# Shaping a minibinder against an actinomycete methyltransferase

The target is a methyltransferase from Actinomycetes.

Target sequence: MRRYVFVRHDDVIRERHPSATEDVHFAQAVVSAVLDDLTQPGDRVLDPFAGFGTTLCVAERNDRVATGVELMPERCSVIRETAPNSVVVQGDSRRLLDLVDGPFDLVLTSPPYMTATNHPQDPFEAYEQLGATYDRYLDELTDVVRQAASLLRPTGHVVLNVANIAAEDHFTPLAWDVARAVSRVATLRQDVVVCSDHPLADLAGDYLLVFTPR

Starting minibinder: SSMQEFMEIIMKFQRKLRELMRNGGSREEIRKLMLEQYKDFQEFLKENKEVALEYQYLMQDFMMKMYMAYYER

This is the structural model for those sequences.
């Protein structure tokens, strides 16, 4: 796969769903680059954390066959409007193998971020409210990826778009910790840097983590 | 030069990380070091705006590889 993907900041702003509360956006240009480099038209693509459906919408537009899992029913409704030929399953991807059947050629997702304030309806946010730790988030995400990787063809890939989180007095190396944790269940082949025309905003680190099945 | 300045920032970080690993650095100490490094890179890019995209790639790739190497040891 290419070594970096360039994203225009204005495209990120335009693409973002009005109901999105996250500071980090899963850009359409990122999805397009992954599809172009790692798949062919007609290939099957899974997004276990579909969100507002960026993966599904871009995949469908580019003649890939997309399946998504999304916990929130209102987000599932948005996906059915914007990616009407794709399959969306409402459910909790911690039970991914109960929700979807393989094989897939690609798993591509931007997993939900653990923050105290940004994802009240996110399946991982409940762990923070109950004193849930960062390590539990990493373990649960890793297990979702383990399930997703088991649904891949041997030549398939798992690609995670994850960024580090920076604030004035705190740095969370989320992308790097996800890379380490998921490496327990898949083989990390490449880290791809996501760059933008706002380089100071991207200094925390935004990555595509490219894995193959064990 | 901007490359010389960049290399000095990288070497300073490598020395600090190695010293922290020697002393059994906690996850919080590692995160504090990463915050310092992030701020050093912000300052560097503000001073070197014309080449910021190339250095953004190098910085992010380097930081990833150094962090992963820490956990391999």
């Amino acid at each position: 796969m290419r070594r970096y993907v360039f994203v225009r900041h204005d495209d990120v702003i335009r693409e973002r769903h009005p109901s999105a509360t996250e500071d980090v956006h899963f850009a359409q240009a990122v999805v397009s680059a992954v599809l172009d480099d790692l798949t062919q038209p007609g290939d099957r693509v899974l997004d276990p954390f579909a969100g507002f459906g960026t993966t599904l919408c871009v995949a469908e537009r580019n003649d890939r066959v997309a399946t998504g899992v999304e916990l929130m029913p209102e987000r599932c409704s948005v996906i059915r409007e914007t990616a009407p030929n794709s399959v969306v399953v409402q459910g909790d991807s911690r039970r991914l193998l109960d929700l979807v059947d393989g094989p897939f050629d690609l798993v591509l997702t931007s997993p939900p971020y653990m923050t105290a304030t940004n994802h009240p309806q996110d399946p991982f946010e409940a762990y923070e409210q109950l004193g849930a730790t960062y390590d539990r988030y990493l373990d649960e995400l890793t297990d979702v990826v383990r399930q997703a990787a088991s649904l891949l063809r041997p030549t398939g890939h798992v690609v995670l778009n994850v960024a580090n989180i920076a604030a004035e007095d705190h740095f969370t190396p989320l992308a790097w910790d996800v890379a380490r944790a998921v490496s327990r269940v898949a083989t990390l082949r490449q880290d791809v840097v996501v760059c933008s025309d706002h380089p100071l905003a991207d200094l925390a680190g935004d990555y595509l983590l490219v894995f193959t099945p064990r | 030069s901007s490359m010389q300045e960049f290399m000095e920032i990288i070497m300073k970080f490598q020395r600090k990380l190695r010293e922290l690993m020697r002393n059994g650095g906690s996850r919080e100490e590692i995160r504090k070091l990463m915050l310092e490094q992030y701020k050093d890179f912000q300052e560097f890019l503000k001073e070197n705006k014309e080449v910021a995209l190339e250095y953004q790639y190098l910085m992010q790739d380097f930081m990833m590889k150094m962090y992963m190497a820490y956990y391999e040891r």

Every structure and every verdict on binding here comes from computation, and none from measurement.

## 1. M64G

What happens when the binder's Met64, in helix 3, is cut back to glycine? M64G is a far poorer predicted binder than the starting design, which remains the incumbent. Methionine rests against the target's Trp176, Asp191 and Tyr207, whereas glycine only grazes the two aromatic rings. The binder's Met68 also loses touch with target Arg180. Removing the side chain probably leaves a hollow in the interface, and glycine may weaken the helix as well.

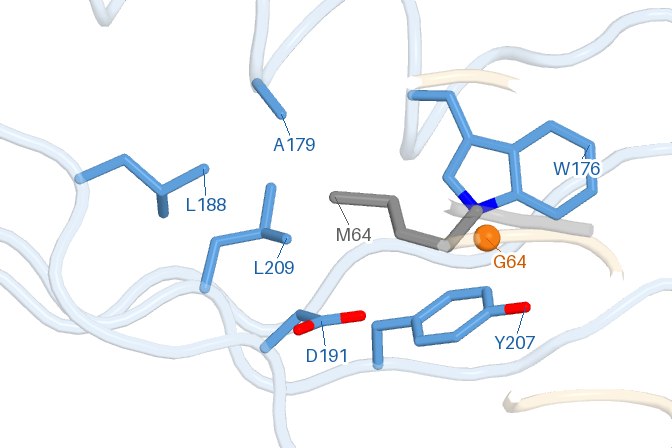
M64G beside target Trp176, Asp191 and Tyr207, with the old side chain in gray, the new one in orange and the target's residues in blue. In every panel, a dashed line is a polar contact in that particular model; the discussion ignores those that don't recur across predictions.

## 2. R31Y

How does an aromatic ring fare in place of the binder's Arg31, in helix 2? With R31Y, computed binding stays about level, and the change is not kept. Arginine lies against target Pro173. Tyrosine preserves that contact, reaches target Leu130 and hydrogen-bonds to Asp177, while the binder's Leu53 parts from target Phe6. Extra contacts, then, need not mean a better prediction.

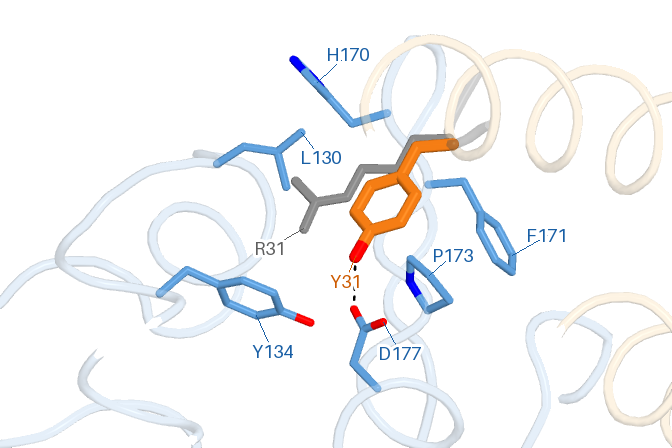
R31Y with target Leu130, Pro173 and Asp177.

## 3. M68L

Does it matter whether the binder has methionine or leucine at position 68 of helix 3? M68L is expected neither to help nor to hurt, so the incumbent stands. Methionine touches target Ala179 and Arg180, and the shorter leucine keeps only Arg180. The binder's Phe41 also comes away from target Leu203. Neither lost contact seems essential.

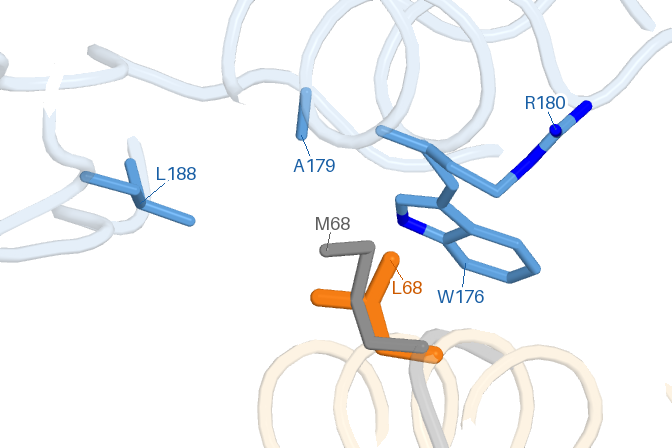
M68L near target Ala179 and Arg180.

## 4. L35M

What about the opposite exchange, at the binder's Leu35 in helix 2? L35M leaves computed binding much as it was and is set aside. Leucine covers target Asp169, His170 and Phe171, and methionine holds on to the last two. Farther off, the binder's Gln60 trades a hydrogen bond to the backbone of target Asp202 for one to that of Asp206. Either nonpolar side chain appears adequate beside the histidine and phenylalanine rings.

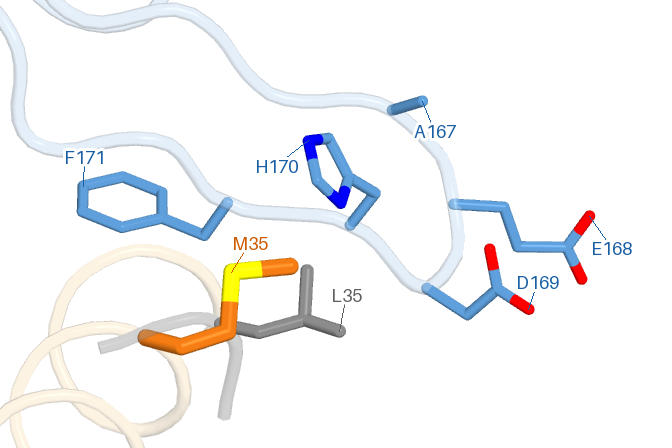
L35M alongside target Asp169, His170 and Phe171.

## 5. Y71H

What does a smaller, more polar ring do at the binder's Tyr71, near the end of helix 3? Y71H is about as good a predicted binder as the incumbent, which stays. Tyrosine leans on target Arg180, and histidine does the same while adding a hydrogen bond to it. Such a bond may gain little if water could satisfy both partners just as well.

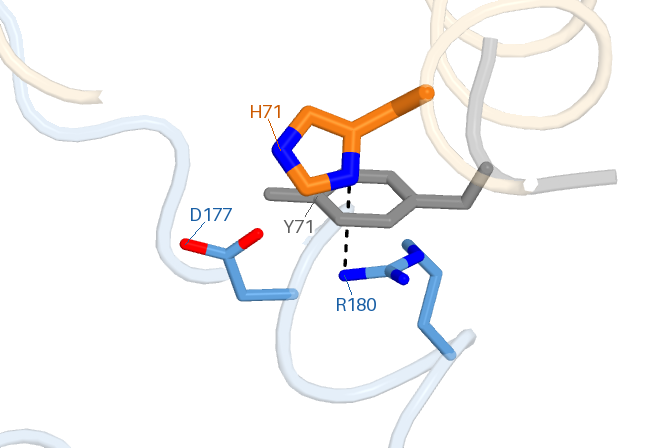
Y71H with target Asp177 and Arg180.

## 6. M68K

How is a positive charge received at the binder's position 68? M68K makes no real difference to computed binding, and methionine stays. Lysine gives up the contacts with target Ala179 and Arg180 and finds no lasting partner, perhaps because the arginine carries the same charge. The salt bridge from binder Arg27 to target Asp135 also goes, while new hydrogen bonds form elsewhere. Together with the leucine mutant, this suggests that little depends on position 68.

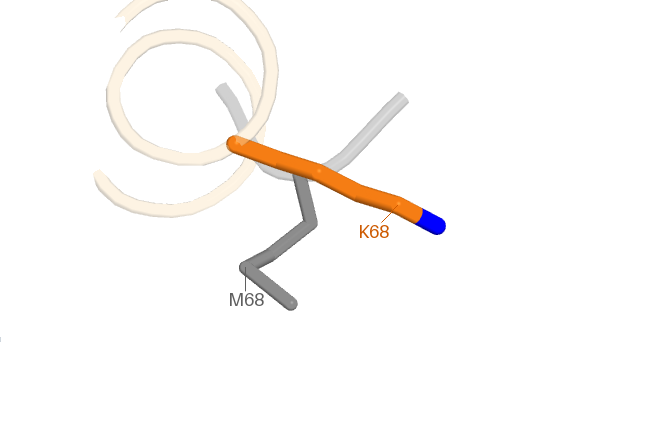
M68K, with the old binder laid onto the new pose and no target residue near enough to draw.

## 7. Y67M

What follows when the binder's Tyr67, in helix 3, becomes methionine? Computed binding goes down sharply with Y67M, and the incumbent is retained. Tyrosine fits against target Pro173, Trp176 and Asp177 and hydrogen-bonds to the aspartate. Methionine keeps only Trp176. The binder's Arg31 leaves Pro173 and forms a salt bridge with target Glu128, but this is no rescue. The site seems to favor a broad ring with a polar tip, although the mutant removes both features at once and cannot tell us which matters more.

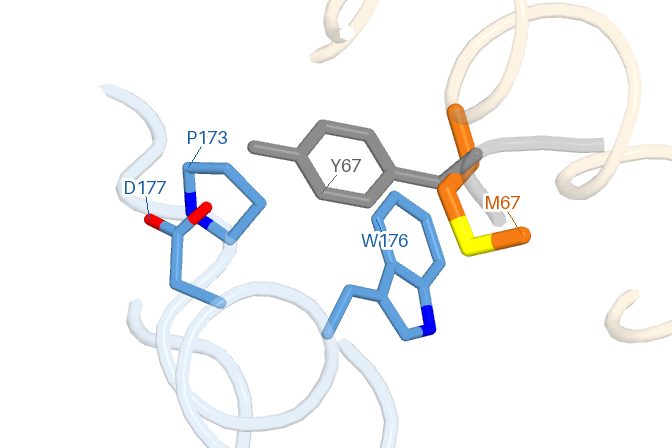
Y67M with target Pro173, Trp176 and Asp177.

## 8. E72S

What is the effect of removing the charge at Glu72, the binder's next-to-last residue? E72S has essentially none on predicted binding and is not adopted. Neither glutamate nor serine makes a persistent contact with the target. The binder's Tyr38, Phe41 and Gln42 all lose contact with target Leu203, a distant shift that has no evident local explanation.

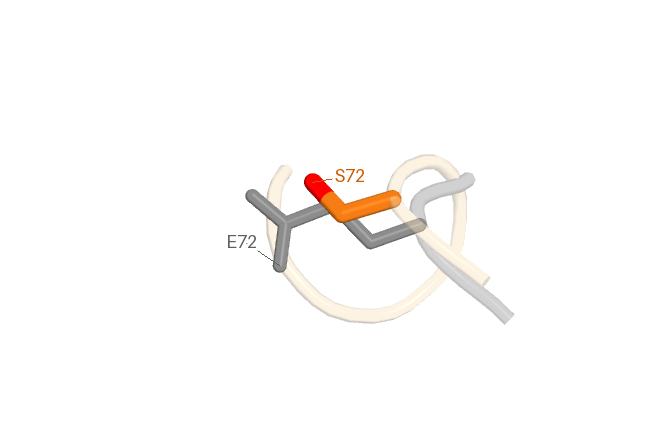
E72S, with no target residue close enough to be shown.

## 9. M64V

How does valine serve at the binder's position 64? M64V is expected to hurt, so methionine remains. Valine still meets target Trp176 but no longer reaches Asp191 or Tyr207. The binder shifts its pose, bringing its Met63 onto target Phe171 and its Tyr70 onto Pro173, while its Arg27 loses the salt bridge to Asp135. The setback is smaller than with glycine, which fits the idea that this site rewards reach and that a short nonpolar side chain fills it only in part.

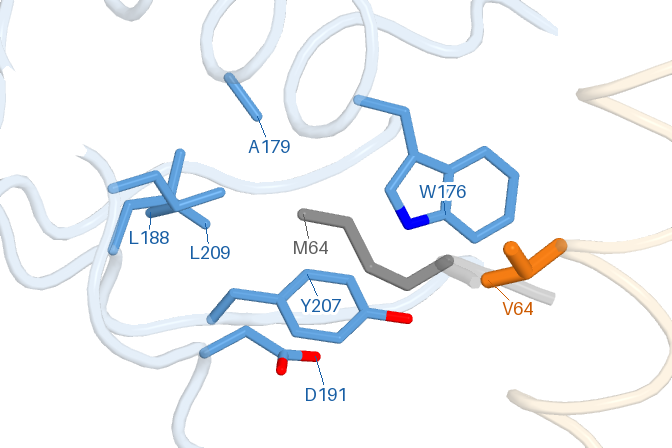
M64V near target Trp176, Asp191 and Tyr207.

## 10. Q42G

What does glycine do in place of the binder's Gln42, in helix 2? Computed binding hardly moves with Q42G, and the incumbent is unchanged. Glutamine sits against target Leu203, while glycine merely brushes Leu200. Compare position 64, where the same truncation is very costly in the prediction. Here the side chain seems dispensable, possibly because the binder's Tyr38, Phe41 and Leu45 also cover Leu203.

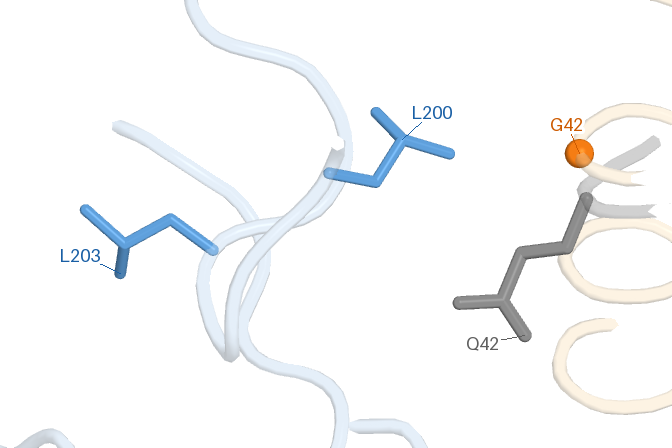
Q42G beside target Leu200 and Leu203.

## 11. A52V

What comes of a little more bulk at the binder's Ala52, in helix 3? A52V is neither a better nor a poorer predicted binder, so alanine stays. Both side chains touch target Pro199, though in the mutant the binder's Gln56 no longer does. The larger residue finds no new partner, which may be why it gains nothing.

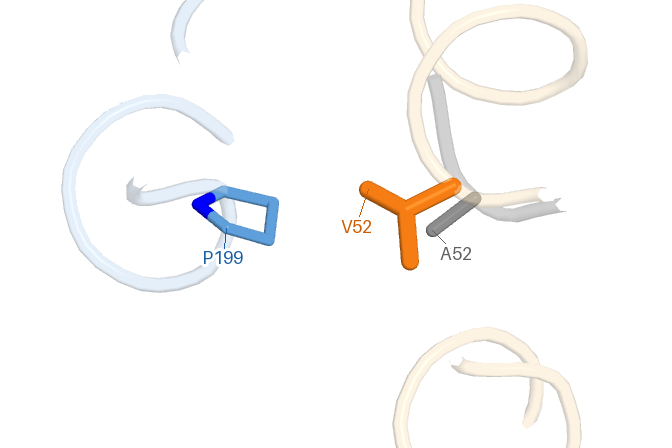
A52V next to target Pro199.

## 12. Y57L

What if the binder's Tyr57, in helix 3, becomes leucine? Computed binding goes up, and Y57L becomes the incumbent. Leucine lies against the same target strand residues as tyrosine, Tyr4 and Val193. Nearby contacts are actually lost: binder Ala52 with target Pro199, binder Leu53 with target Phe6, and binder Gln56 with target Cys195. The contacts alone do not explain the gain. One possibility is that a compact, wholly nonpolar side chain sits more comfortably on these strands than a large ring with a hydroxyl.

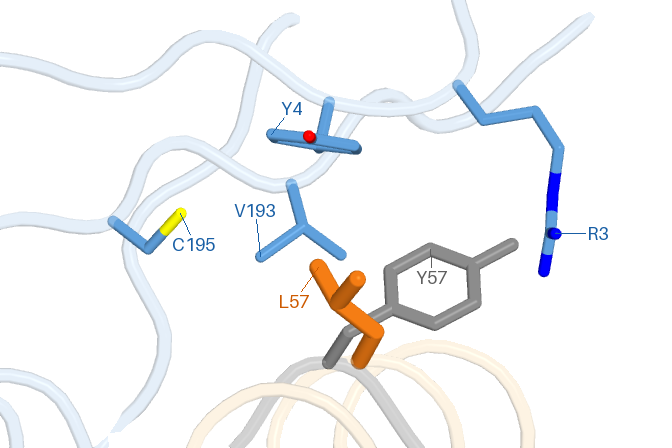
Y57L with target Tyr4, Val193 and Cys195.

## 13. M64G with Leu57 in place

How does glycine at the binder's position 64 fare in this new background? M64G is again a much poorer predicted binder, and the Y57L design holds its place. Methionine here contacts target Trp176, Ala179, Asp191 and Tyr207, while glycine has only a glancing touch on Trp176. The binder's Met68 also slips off Ala179. A large loss in both backgrounds strengthens the inference that Met64 is an anchor.

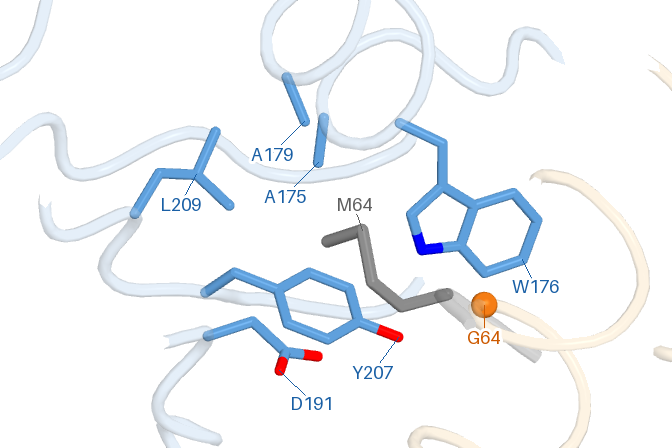
M64G in the Leu57 design, with target Trp176, Ala179, Asp191 and Tyr207.

## 14. M34L

What does leucine do in place of the binder's Met34, in helix 2? M34L is expected to help, and it joins Y57L in the new incumbent. Methionine lies against target Phe171 and Trp176, and leucine keeps both while adding Pro173. Elsewhere, binder Leu45 gains contact with target Leu200, binder Ala52 with Pro199 and binder Gln56 with Leu203. Leucine's forked end plausibly fits this cluster of nonpolar rings more closely than methionine's flexible, unbranched chain.

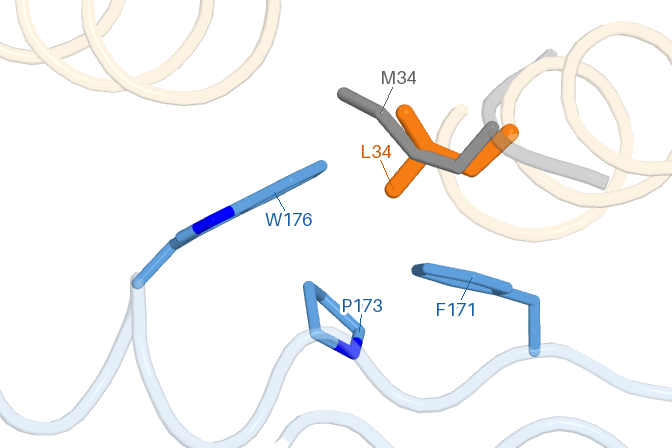
M34L among target Phe171, Pro173 and Trp176.

## 15. Y67D

How does aspartate fare at the binder's position 67? Y67D sends computed binding far down, and tyrosine stays. The mutant has no reliably predicted pose, so we cannot assign it contacts. Tyrosine's packing against target Pro173, Trp176 and Asp177, and its hydrogen bond to Asp177, would be hard for such a short side chain to replace. A negative charge could also repel Asp177. Since uncharged methionine also fares very badly in the prediction, losing the tyrosine may be explanation enough.

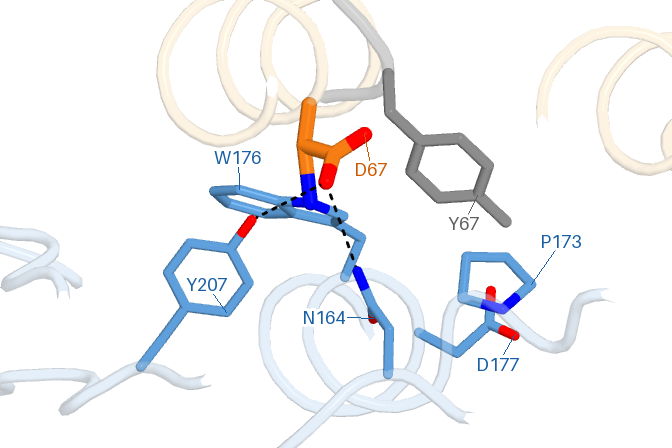
Y67D with target Pro173, Trp176 and Asp177.

## 16. L34I

Does it matter where the side chain branches at the binder's position 34? L34I is a poorer predicted binder than the incumbent, so leucine is kept. Isoleucine retains target Phe171 and Trp176 but misses Pro173, as methionine did. The binder's Tyr38 also exchanges target Ala166 for Trp176 and a hydrogen bond to the backbone of Ala204. Leucine and isoleucine are isomers, so shape is the likely cause: branching next to the backbone may fit this site, and the helix, less well.

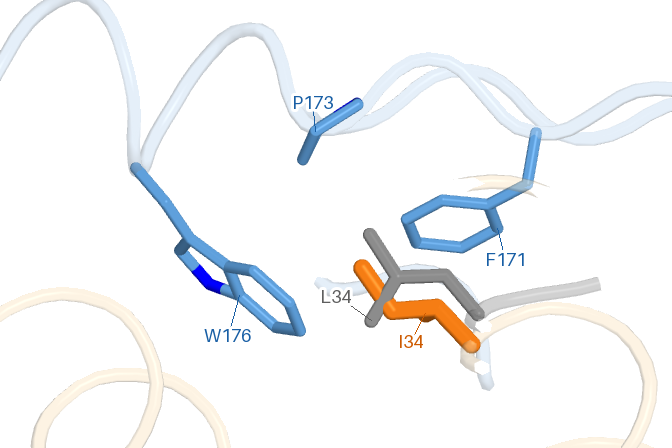
L34I among target Phe171, Pro173 and Trp176.

## The resulting design

The best design overall carries Y57L and M34L. It is a far better predicted binder than the starting design, and its interface is modelled with confidence.

Final sequence: SSMQEFMEIIMKFQRKLRELMRNGGSREEIRKLLLEQYKDFQEFLKENKEVALEYQLLMQDFMMKMYMAYYER

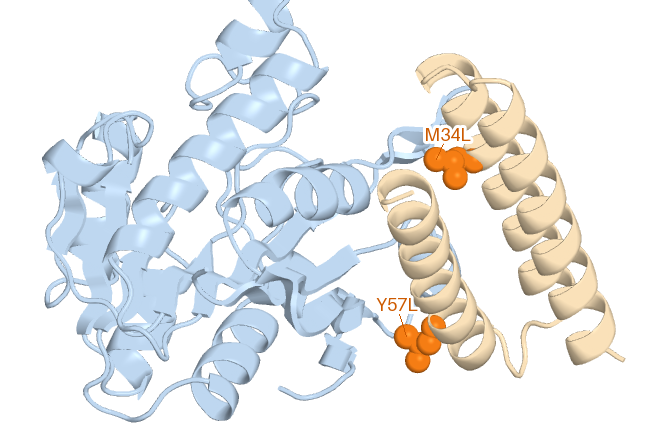
The whole final complex, with the target in pale blue, the binder in pale orange and the side chains that differ from the start as orange spheres.

## What does this target want from a binder?

The predictions favor close packing around the target's Trp176 by three binder residues. Position 64 needs a long nonpolar side chain, here methionine, that also reaches target Asp191 and Tyr207. Position 67 favors tyrosine, which covers target Pro173 and hydrogen-bonds to Asp177. Position 34 favors leucine, which spans target Phe171, Pro173 and Trp176. On the strands bearing target Tyr4 and Val193, leucine is preferred to tyrosine at binder position 57.

Binder positions 31, 35, 42, 52, 68, 71 and 72 tolerate the changes tried, with no predicted gain even where a hydrogen bond is added. Other contacts, such as those of the binder's Tyr38 and Gln60, are present in the final model, but their worth is untested. The predictions argue against glycine or valine at binder position 64, methionine or aspartate at 67, and isoleucine in place of leucine at 34.